Researcher: The target is a bacterial ParE-like toxin domain-containing protein: MKIARTRSFKKEYEKLEVMMRDAVDKKLILLLKNSRHPSLRFKKVKGHAGIWEISITMHYRLLLLIEDNCYTMLRIGTHDILNKI

The starting binder is a nanobody: QVQLQESGGGLVQAGGSLRLSCVASGRTTGSFVYVWFRQAPGKERKFVAAIFRGITYSAESVKGRFTISRDNAKNTVHLQMNSLKPEDTAVYYCHSGKRFFLLLYWGKGTQVTVSS

Folding the sequences together gives this model.
């Protein structure tokens, strides 16, 4: 399994407060441990093959692309990031 | 740069124990993530356990049998593996980084072979 990220994700992630960055990192570890964990709310993004969403908090979402055991972090932000893909 | 070296693998009978170590050379911080993965022959690399800010995580397949711990003073992470089973046979890799998505200082792996 490979883990990658886009430049957009890196930029968005680096703008987050430290506590939000830690929350993102904990959720990504949880995704590796158990993708069915309820707090992830892990689901496919309609209309975008291979794109998945996880919930970081009530308002923050992470979008990732899953292809051939490569997890690519695409975007992190509020739910309006779905309009930017 | 950080270099990682795994050690402690070997051949053990089912039901036995091993303790893996992952030693980081170079500068690390308390915010580093450490993740153990394993890869069986012909299989994909799978998550085993992680430690981040003192919180530990383990795959369901190893829960209760494997314990990850970190010694910040020695820049070392350990994986205590108890009640080993033949299906635990794999090369075990340590990965680390300042941020999960930037991971990727990683070791060369250490072989664990569990005989029935």
């Amino acid at each position: 399994m490979k883990i990658a990220r886009t430049r957009s994700f890196k930029k968005e992630y680096e703008k987050l407060e430290v506590m939000m960055r830690d929350a993102v990192d904990k959720k990504l570890i949880l995704l590796l441990k158990n993708s069915r964990h309820p707090s992830l709310r892990f689901k496919k993004v309609k209309g975008h093959a291979g794109i998945w969403e996880i919930s970081i908090t009530m308002h923050y979402r992470l979008l990732l692309l899953i292809e051939d055991n490569c997890y690519t972090m695409l975007r992190i932000g509020t739910h309006d990031i779905l309009n930017k893909i | 740069q950080v270099q990682l070296q795994e050690s402690g693998g070997g051949l053990v009978q089912a039901g036995g124990s091993l303790r893996l170590s992952c030693v980081a050379s170079g500068r690390t911080t308390g915010s580093f993530v450490y993740v153990w993965f394993r890869q069986a022959p012909g299989k994909e690399r799978k998550f085993v356990a992680a430690i981040f800010r003192g919180i530990t995580y383990s795959a369901e397949s190893v829960k209760g049998r494997f314990t990850i711990s970190r010694d910040n003073a020695k820049n070392t992470v350990h994986l205590q593996m108890n009640s080993l089973k033949p299906e635990d046979t794999a090369v075990y890799y340590c990965h680390s980084g300042k941020r999960f998505f930037l991971l990727l200082y990683w070791g060369k792996g250490t072989q664990v072979t569990v005989s029935s």

Where do they meet?

Modeller: All structures and outcomes here come from a structural model, so they are plausible predictions that no measurement has checked. Numbering is sequential along each chain, not an antibody scheme.

The site is mostly helical. The binder's CDR3 rests Phe100 against target Ile3, Asp25, Leu28, Ile29 and Leu32, and Phe101 against target Arg5, Phe9, Lys10 and Tyr13. CDR2 and framework Phe47 cover the target's helical face from Asp22 to Lys33.

Researcher: What does the first trial, Val33Ile in CDR1, do?

Modeller: It is expected to enhance affinity and becomes the parent sequence, on which further changes are made. Valine only grazes target Ile29, whereas isoleucine packs against both Ile29 and Asp25. Its extra carbon probably fills a gap.

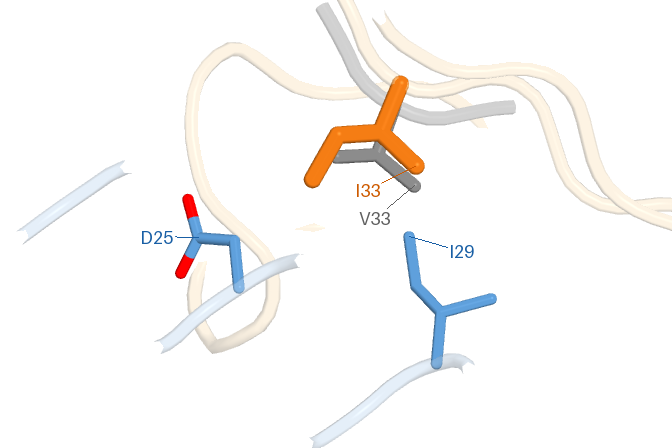
Val33Ile beside target Asp25 and Ile29, with the old side chain gray, the new one orange and target residues blue. These views use one predicted model apiece and draw its polar contacts as dashes; a bond that most other predictions lack is treated as absent in the text.

Researcher: And Ile33Lys at the same position?

Modeller: That scores far below the parent sequence. No reliable pose emerges, so I can only infer that a charged side chain suits the space by target Ile29 poorly, even with Asp25 nearby.

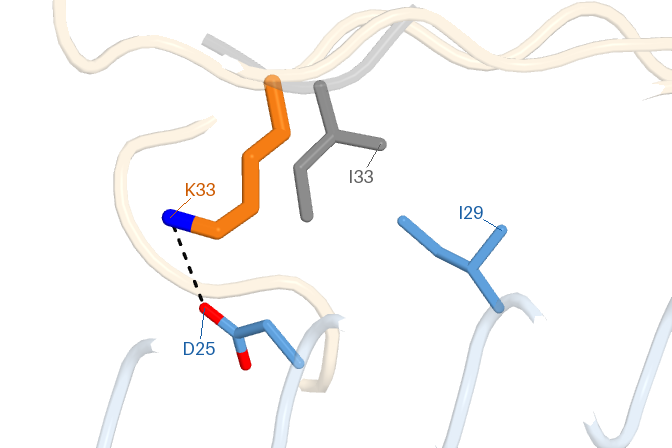
Ile33Lys with target Asp25 and Ile29.

Researcher: What about Thr28Gly + Ile55Glu + Arg99Gly, one in each CDR?

Modeller: This scores above the parent sequence, and all three carry forward. Binder Glu55 turns a packing contact with target Lys26 into a salt bridge. Gly99 gives up arginine's salt bridges to target Asp22 and Asp25, but removes a positive charge near Arg21. Binder Phe100 and Phe101 gain backbone hydrogen bonds to target Tyr13, and binder Leu102 reaches target Arg21, suggesting a better-seated loop. Binder position 28 has no lasting contact either way. No single change can take the credit.

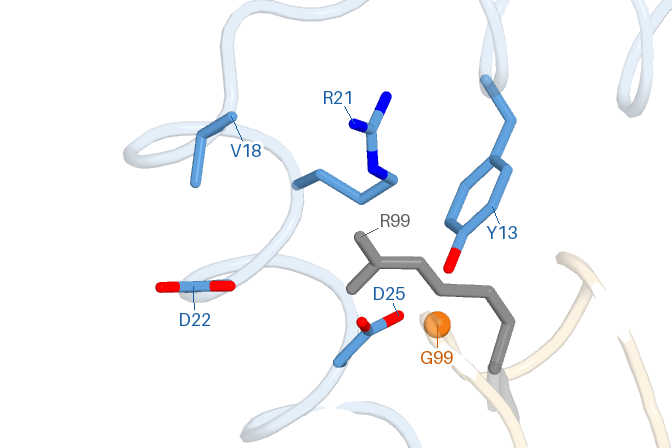
Arg99Gly among target Tyr13, Arg21, Asp22 and Asp25.

Researcher: How does Gly99Ala + Phe100Ala + Leu102Phe fare in CDR3?

Modeller: It is expected to reduce affinity. The pose shifts: Ala100 leaves the target's hydrophobic patch for Arg5, Lys10 and Tyr13, while binder Phe102 takes over target Leu28 and Leu32. Binder Phe101 loses target Arg5 and Phe9, so the substitute ring apparently compensates incompletely.

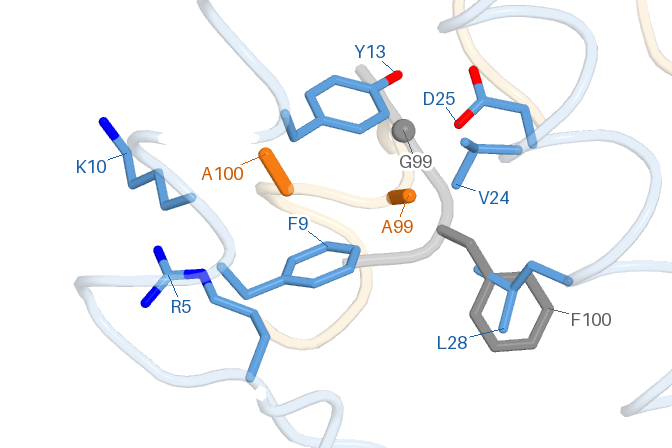
Phe100Ala + Gly99Ala near target Arg5, Tyr13 and Asp25, with the old binder overlaid on the new pose.

Researcher: And Arg53Tyr + Tyr57Phe in CDR2, together with Phe101Ser?

Modeller: The score falls far below the parent sequence's. Phe101 lay against target Arg5, Phe9, Tyr13, Leu28 and Met73; small, polar serine just brushes Ile3, and the binder shifts. Tyr53 trades the salt bridge with target Asp22 for a hydrogen bond, while Phe57 keeps its packing. Losing the ring at 101 plausibly matters, but is not isolated.

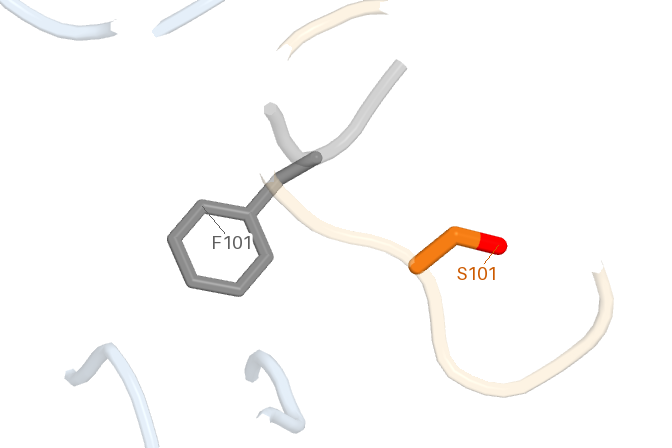
Phe101Ser, with the old binder overlaid on the new pose.

Researcher: What of Arg53Ala + Tyr57Ile + Phe101Tyr at those positions?

Modeller: This is expected to reduce affinity greatly. Alanine cannot keep the salt bridge to target Asp22, but without a dependable pose, contacts cannot apportion the loss.

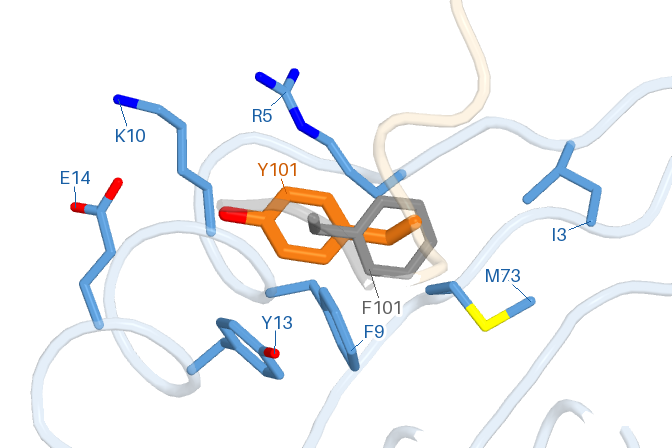
Phe101Tyr with target Arg5, Phe9, Tyr13 and Met73.

Researcher: And Tyr57Phe alone?

Modeller: It scores far below the parent sequence. Without its hydroxyl, the ring still meets target Ile29 and Leu30. Binder Ile33 loses target Asp25 and binder Arg53 loses target Lys26, but those differences hardly explain so large a drop.

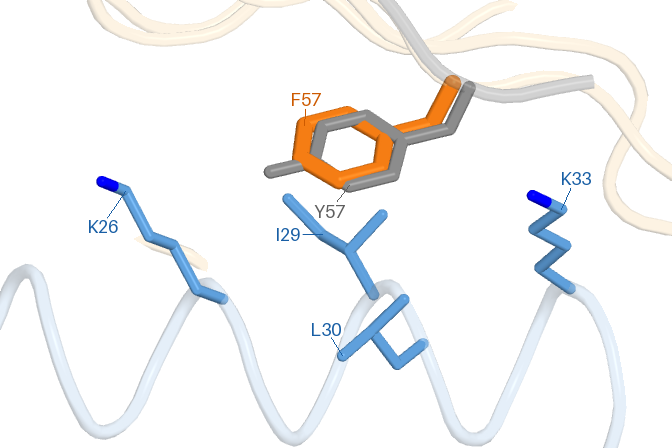
Tyr57Phe beside target Lys26, Ile29, Leu30 and Lys33.

Researcher: What does Lys98Arg do in CDR3?

Modeller: Reduced affinity is expected. Lysine had no stable contact; arginine skims target Arg21, and binder Ile33 loses target Asp25. Charge repulsion is possible, though the evidence is thin.

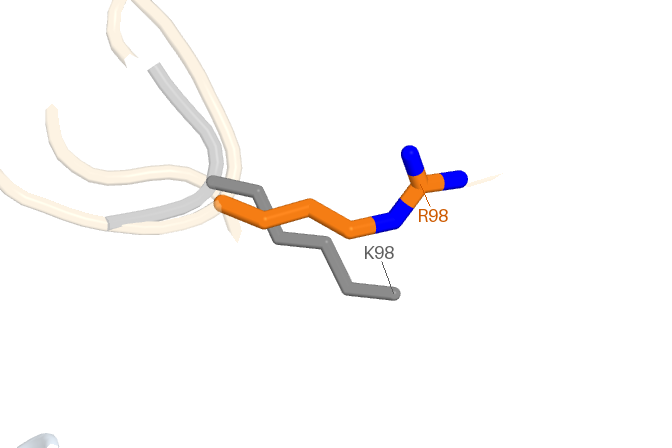
Lys98Arg on the binder.

Researcher: How about Gly99Tyr + Phe100Leu + Phe101Asp?

Modeller: That trial lands far below the parent sequence. In a shifted pose, Tyr99 meets target Tyr13 and Asp101 forms a salt bridge with target Arg5. Leu100 abandons target Leu28, Ile29 and Leu32 for Arg5 and Phe9. The new contacts seem a poor exchange for two well-packed phenylalanines.

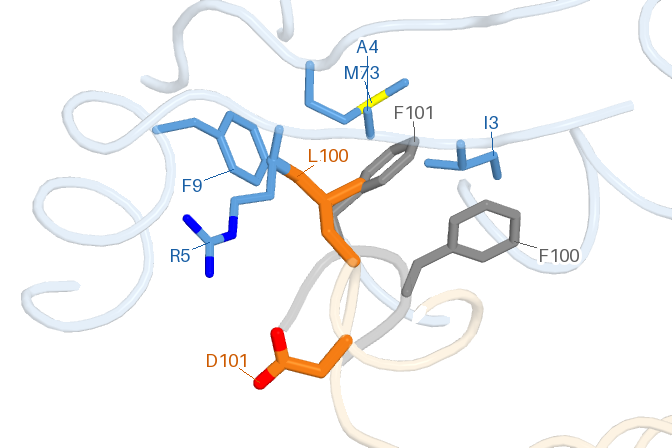
Phe100Leu + Phe101Asp near target Ile3, Arg5 and Phe9, with the old binder overlaid on the new pose.

Researcher: And Arg53His + Gly99Lys + Phe101Tyr?

Modeller: Together they are expected to reduce affinity. Target Glu14 gains a salt bridge from Lys99 and a hydrogen bond from Tyr101. However, that ring loses target Leu28 and Met73, His53 lacks the salt bridge to target Asp22, and both backbone bonds to target Tyr13 disappear.

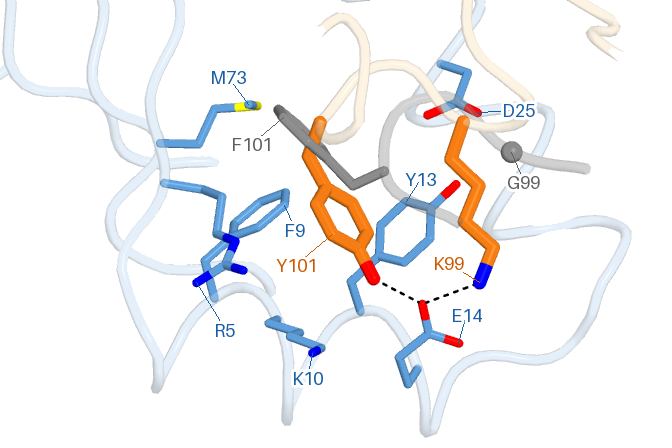
Phe101Tyr + Gly99Lys near target Phe9, Tyr13 and Glu14.

Researcher: What happens with Phe100Ile alone?

Modeller: It scores below the parent sequence. Isoleucine retains target Asp25, Leu28 and Leu32 but loses Ile3, Ile29 and the backbone bonds to Tyr13 and Asp25. Shape therefore seems to matter here as well as hydrophobicity.

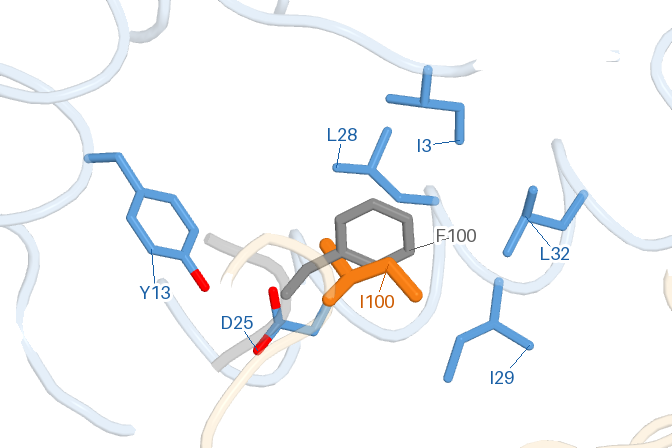
Phe100Ile among target Ile3, Asp25, Leu28 and Leu32.

Researcher: And Phe52Leu + Phe100Ile + Leu102Phe?

Modeller: A large reduction in affinity is expected. In CDR2, Phe52 spanned target Asp22, Asp25, Lys26 and Ile29; the smaller leucine keeps only Lys26. Ile100 holds its backbone bonds this time, but Phe101 loses its own. Phe102 moves from target Arg21 to Lys10, Tyr13 and Glu14.

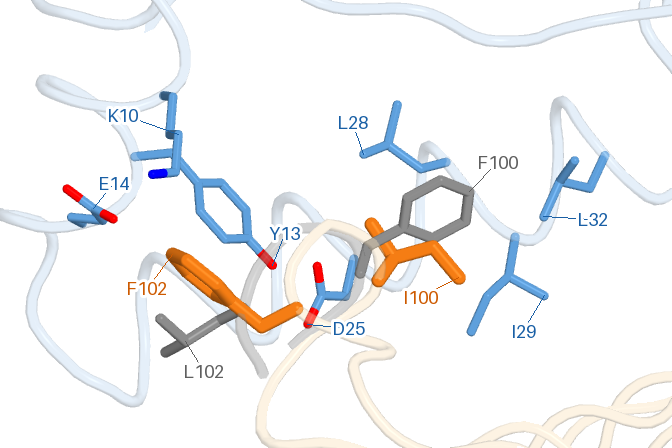
Phe100Ile + Leu102Phe with target Lys10, Tyr13, Glu14 and Leu28.

Researcher: What about Ile33Leu + Ser58Asn + Phe101Glu?

Modeller: It scores far below the parent sequence. Glu101 merely grazes target Lys10, probably because a carboxylate cannot replace the ring's broad packing. Binder Leu33 swaps target Asp25 for Ile29, while Asn58 in CDR2, like serine, scarcely reaches target Lys33.

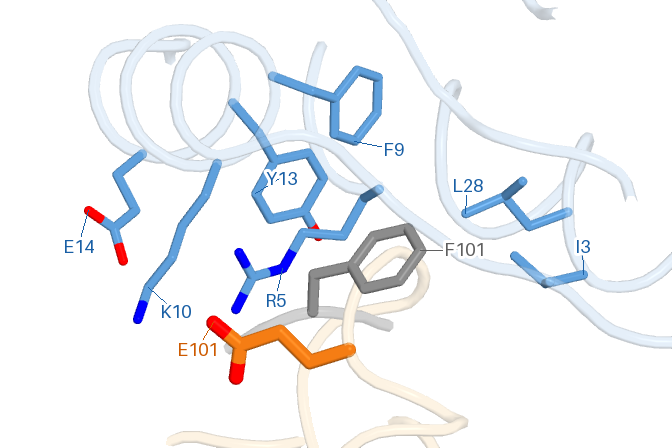
Phe101Glu near target Arg5, Phe9, Lys10 and Tyr13.

Researcher: And Phe52Leu + Lys98Arg + Leu104Ser?

Modeller: This is expected to enhance affinity and becomes the parent sequence. Here Leu52 keeps target Asp25, Lys26 and Ile29. Binder Ile33 and Phe47 also close on target Ile29, and framework Glu44 meets target Asn69, perhaps reflecting a snugger fit. CDR3 positions 98 and 104 make no persistent contact before or after. Two of these changes appeared in losing trials, so context may matter, and the cause remains unresolved.

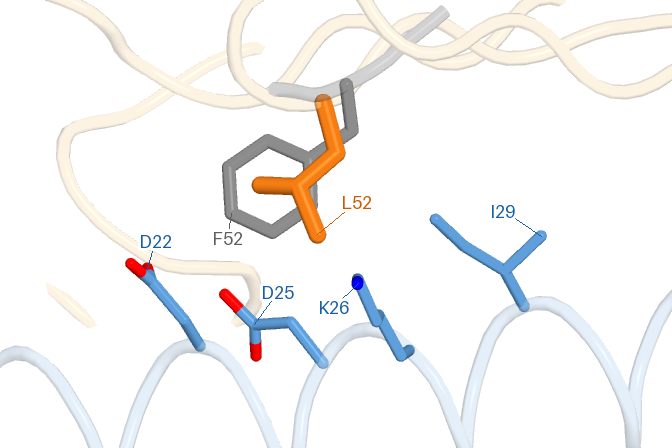
Phe52Leu beside target Asp22, Asp25, Lys26 and Ile29.

Researcher: How does Gly30Asn + Tyr57Phe + Leu102Lys compare?

Modeller: It scores about level with the parent sequence, which stays. Asn30 in CDR1 makes no lasting contact, and Phe57 adds target Lys26 and Leu30. Lys102 hydrogen-bonds to the backbone of target Glu14 but brings positive charge near Arg21, so gains and costs may cancel.

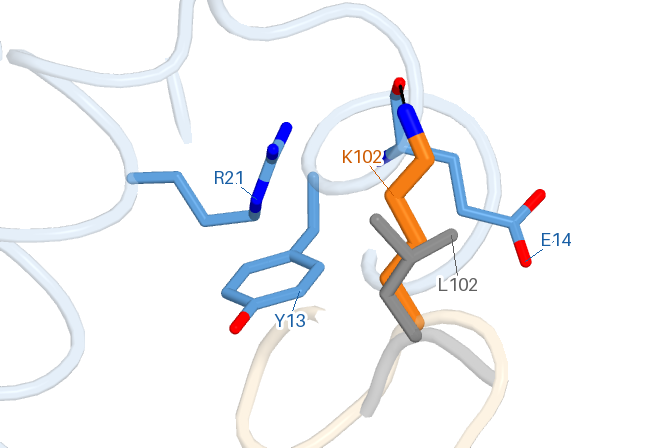
Leu102Lys with target Tyr13, Glu14 and Arg21.

Researcher: What of Arg53Ser + Glu55Ile + Phe100Ile?

Modeller: These are expected to reduce affinity sharply. Ser53 offers target Asp22 a hydrogen bond in place of a salt bridge, position 55 still only brushes target Lys26, and Ile100 keeps its backbone bonds. Binder Ile33, Glu44 and Leu102 each lose a contact, so the cost may be distributed.

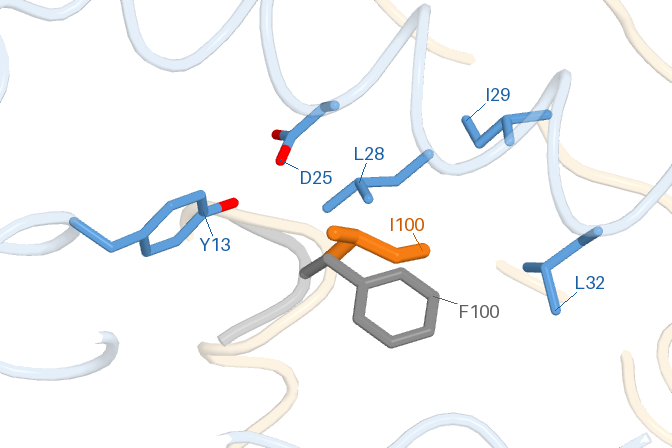
Phe100Ile near target Tyr13, Asp25 and Leu28.

Researcher: And Ser58Tyr?

Modeller: It scores far below the parent sequence. Both side chains only skim target Lys33, so the contacts leave this unexplained.

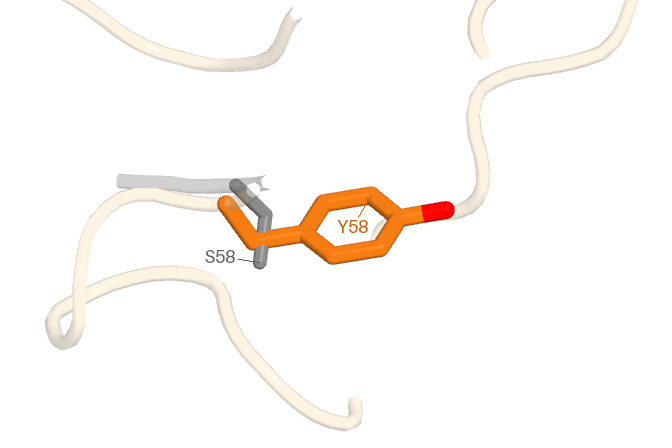
Ser58Tyr on the binder.

Researcher: Which design is best overall?

Modeller: The one carrying Thr28Gly + Val33Ile + Phe52Leu + Ile55Glu + Lys98Arg + Arg99Gly + Leu104Ser, which scores far above the start: QVQLQESGGGLVQAGGSLRLSCVASGRGTGSFIYVWFRQAPGKERKFVAAILRGETYSAESVKGRFTISRDNAKNTVHLQMNSLKPEDTAVYYCHSGRGFFLLSYWGKGTQVTVSS

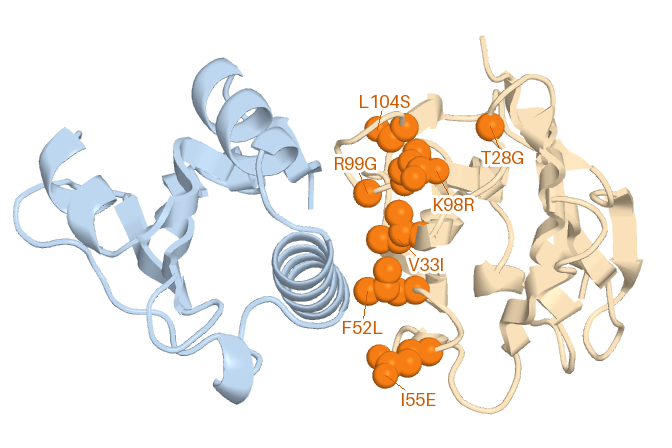
The final complex, with the target pale blue, the binder pale orange and side chains that differ from the start as orange spheres.

Researcher: What does this target want from a binder?

Modeller: The predictions favor phenylalanines at binder positions 100 and 101, covering the target surface around Phe9, Tyr13, Leu28 and Met73 while their backbone bonds to Tyr13 and Asp25. They also favor a hydrophobic cluster of binder Ile33, Phe47, Ala50, Leu52 and Tyr57 around target Ile29. Glycine at 99, and Arg53 paired with target Asp22, look useful too, though that evidence, like that for Phe101, comes from combined changes.

They disfavor lysine at binder position 33, tyrosine at 58, smaller side chains at 100, and small polar or acidic ones at 101. Tyr57 is safer kept, although phenylalanine is tolerated in one combination. New salt bridges appear not to pay when they come at the expense of CDR3's aromatic packing.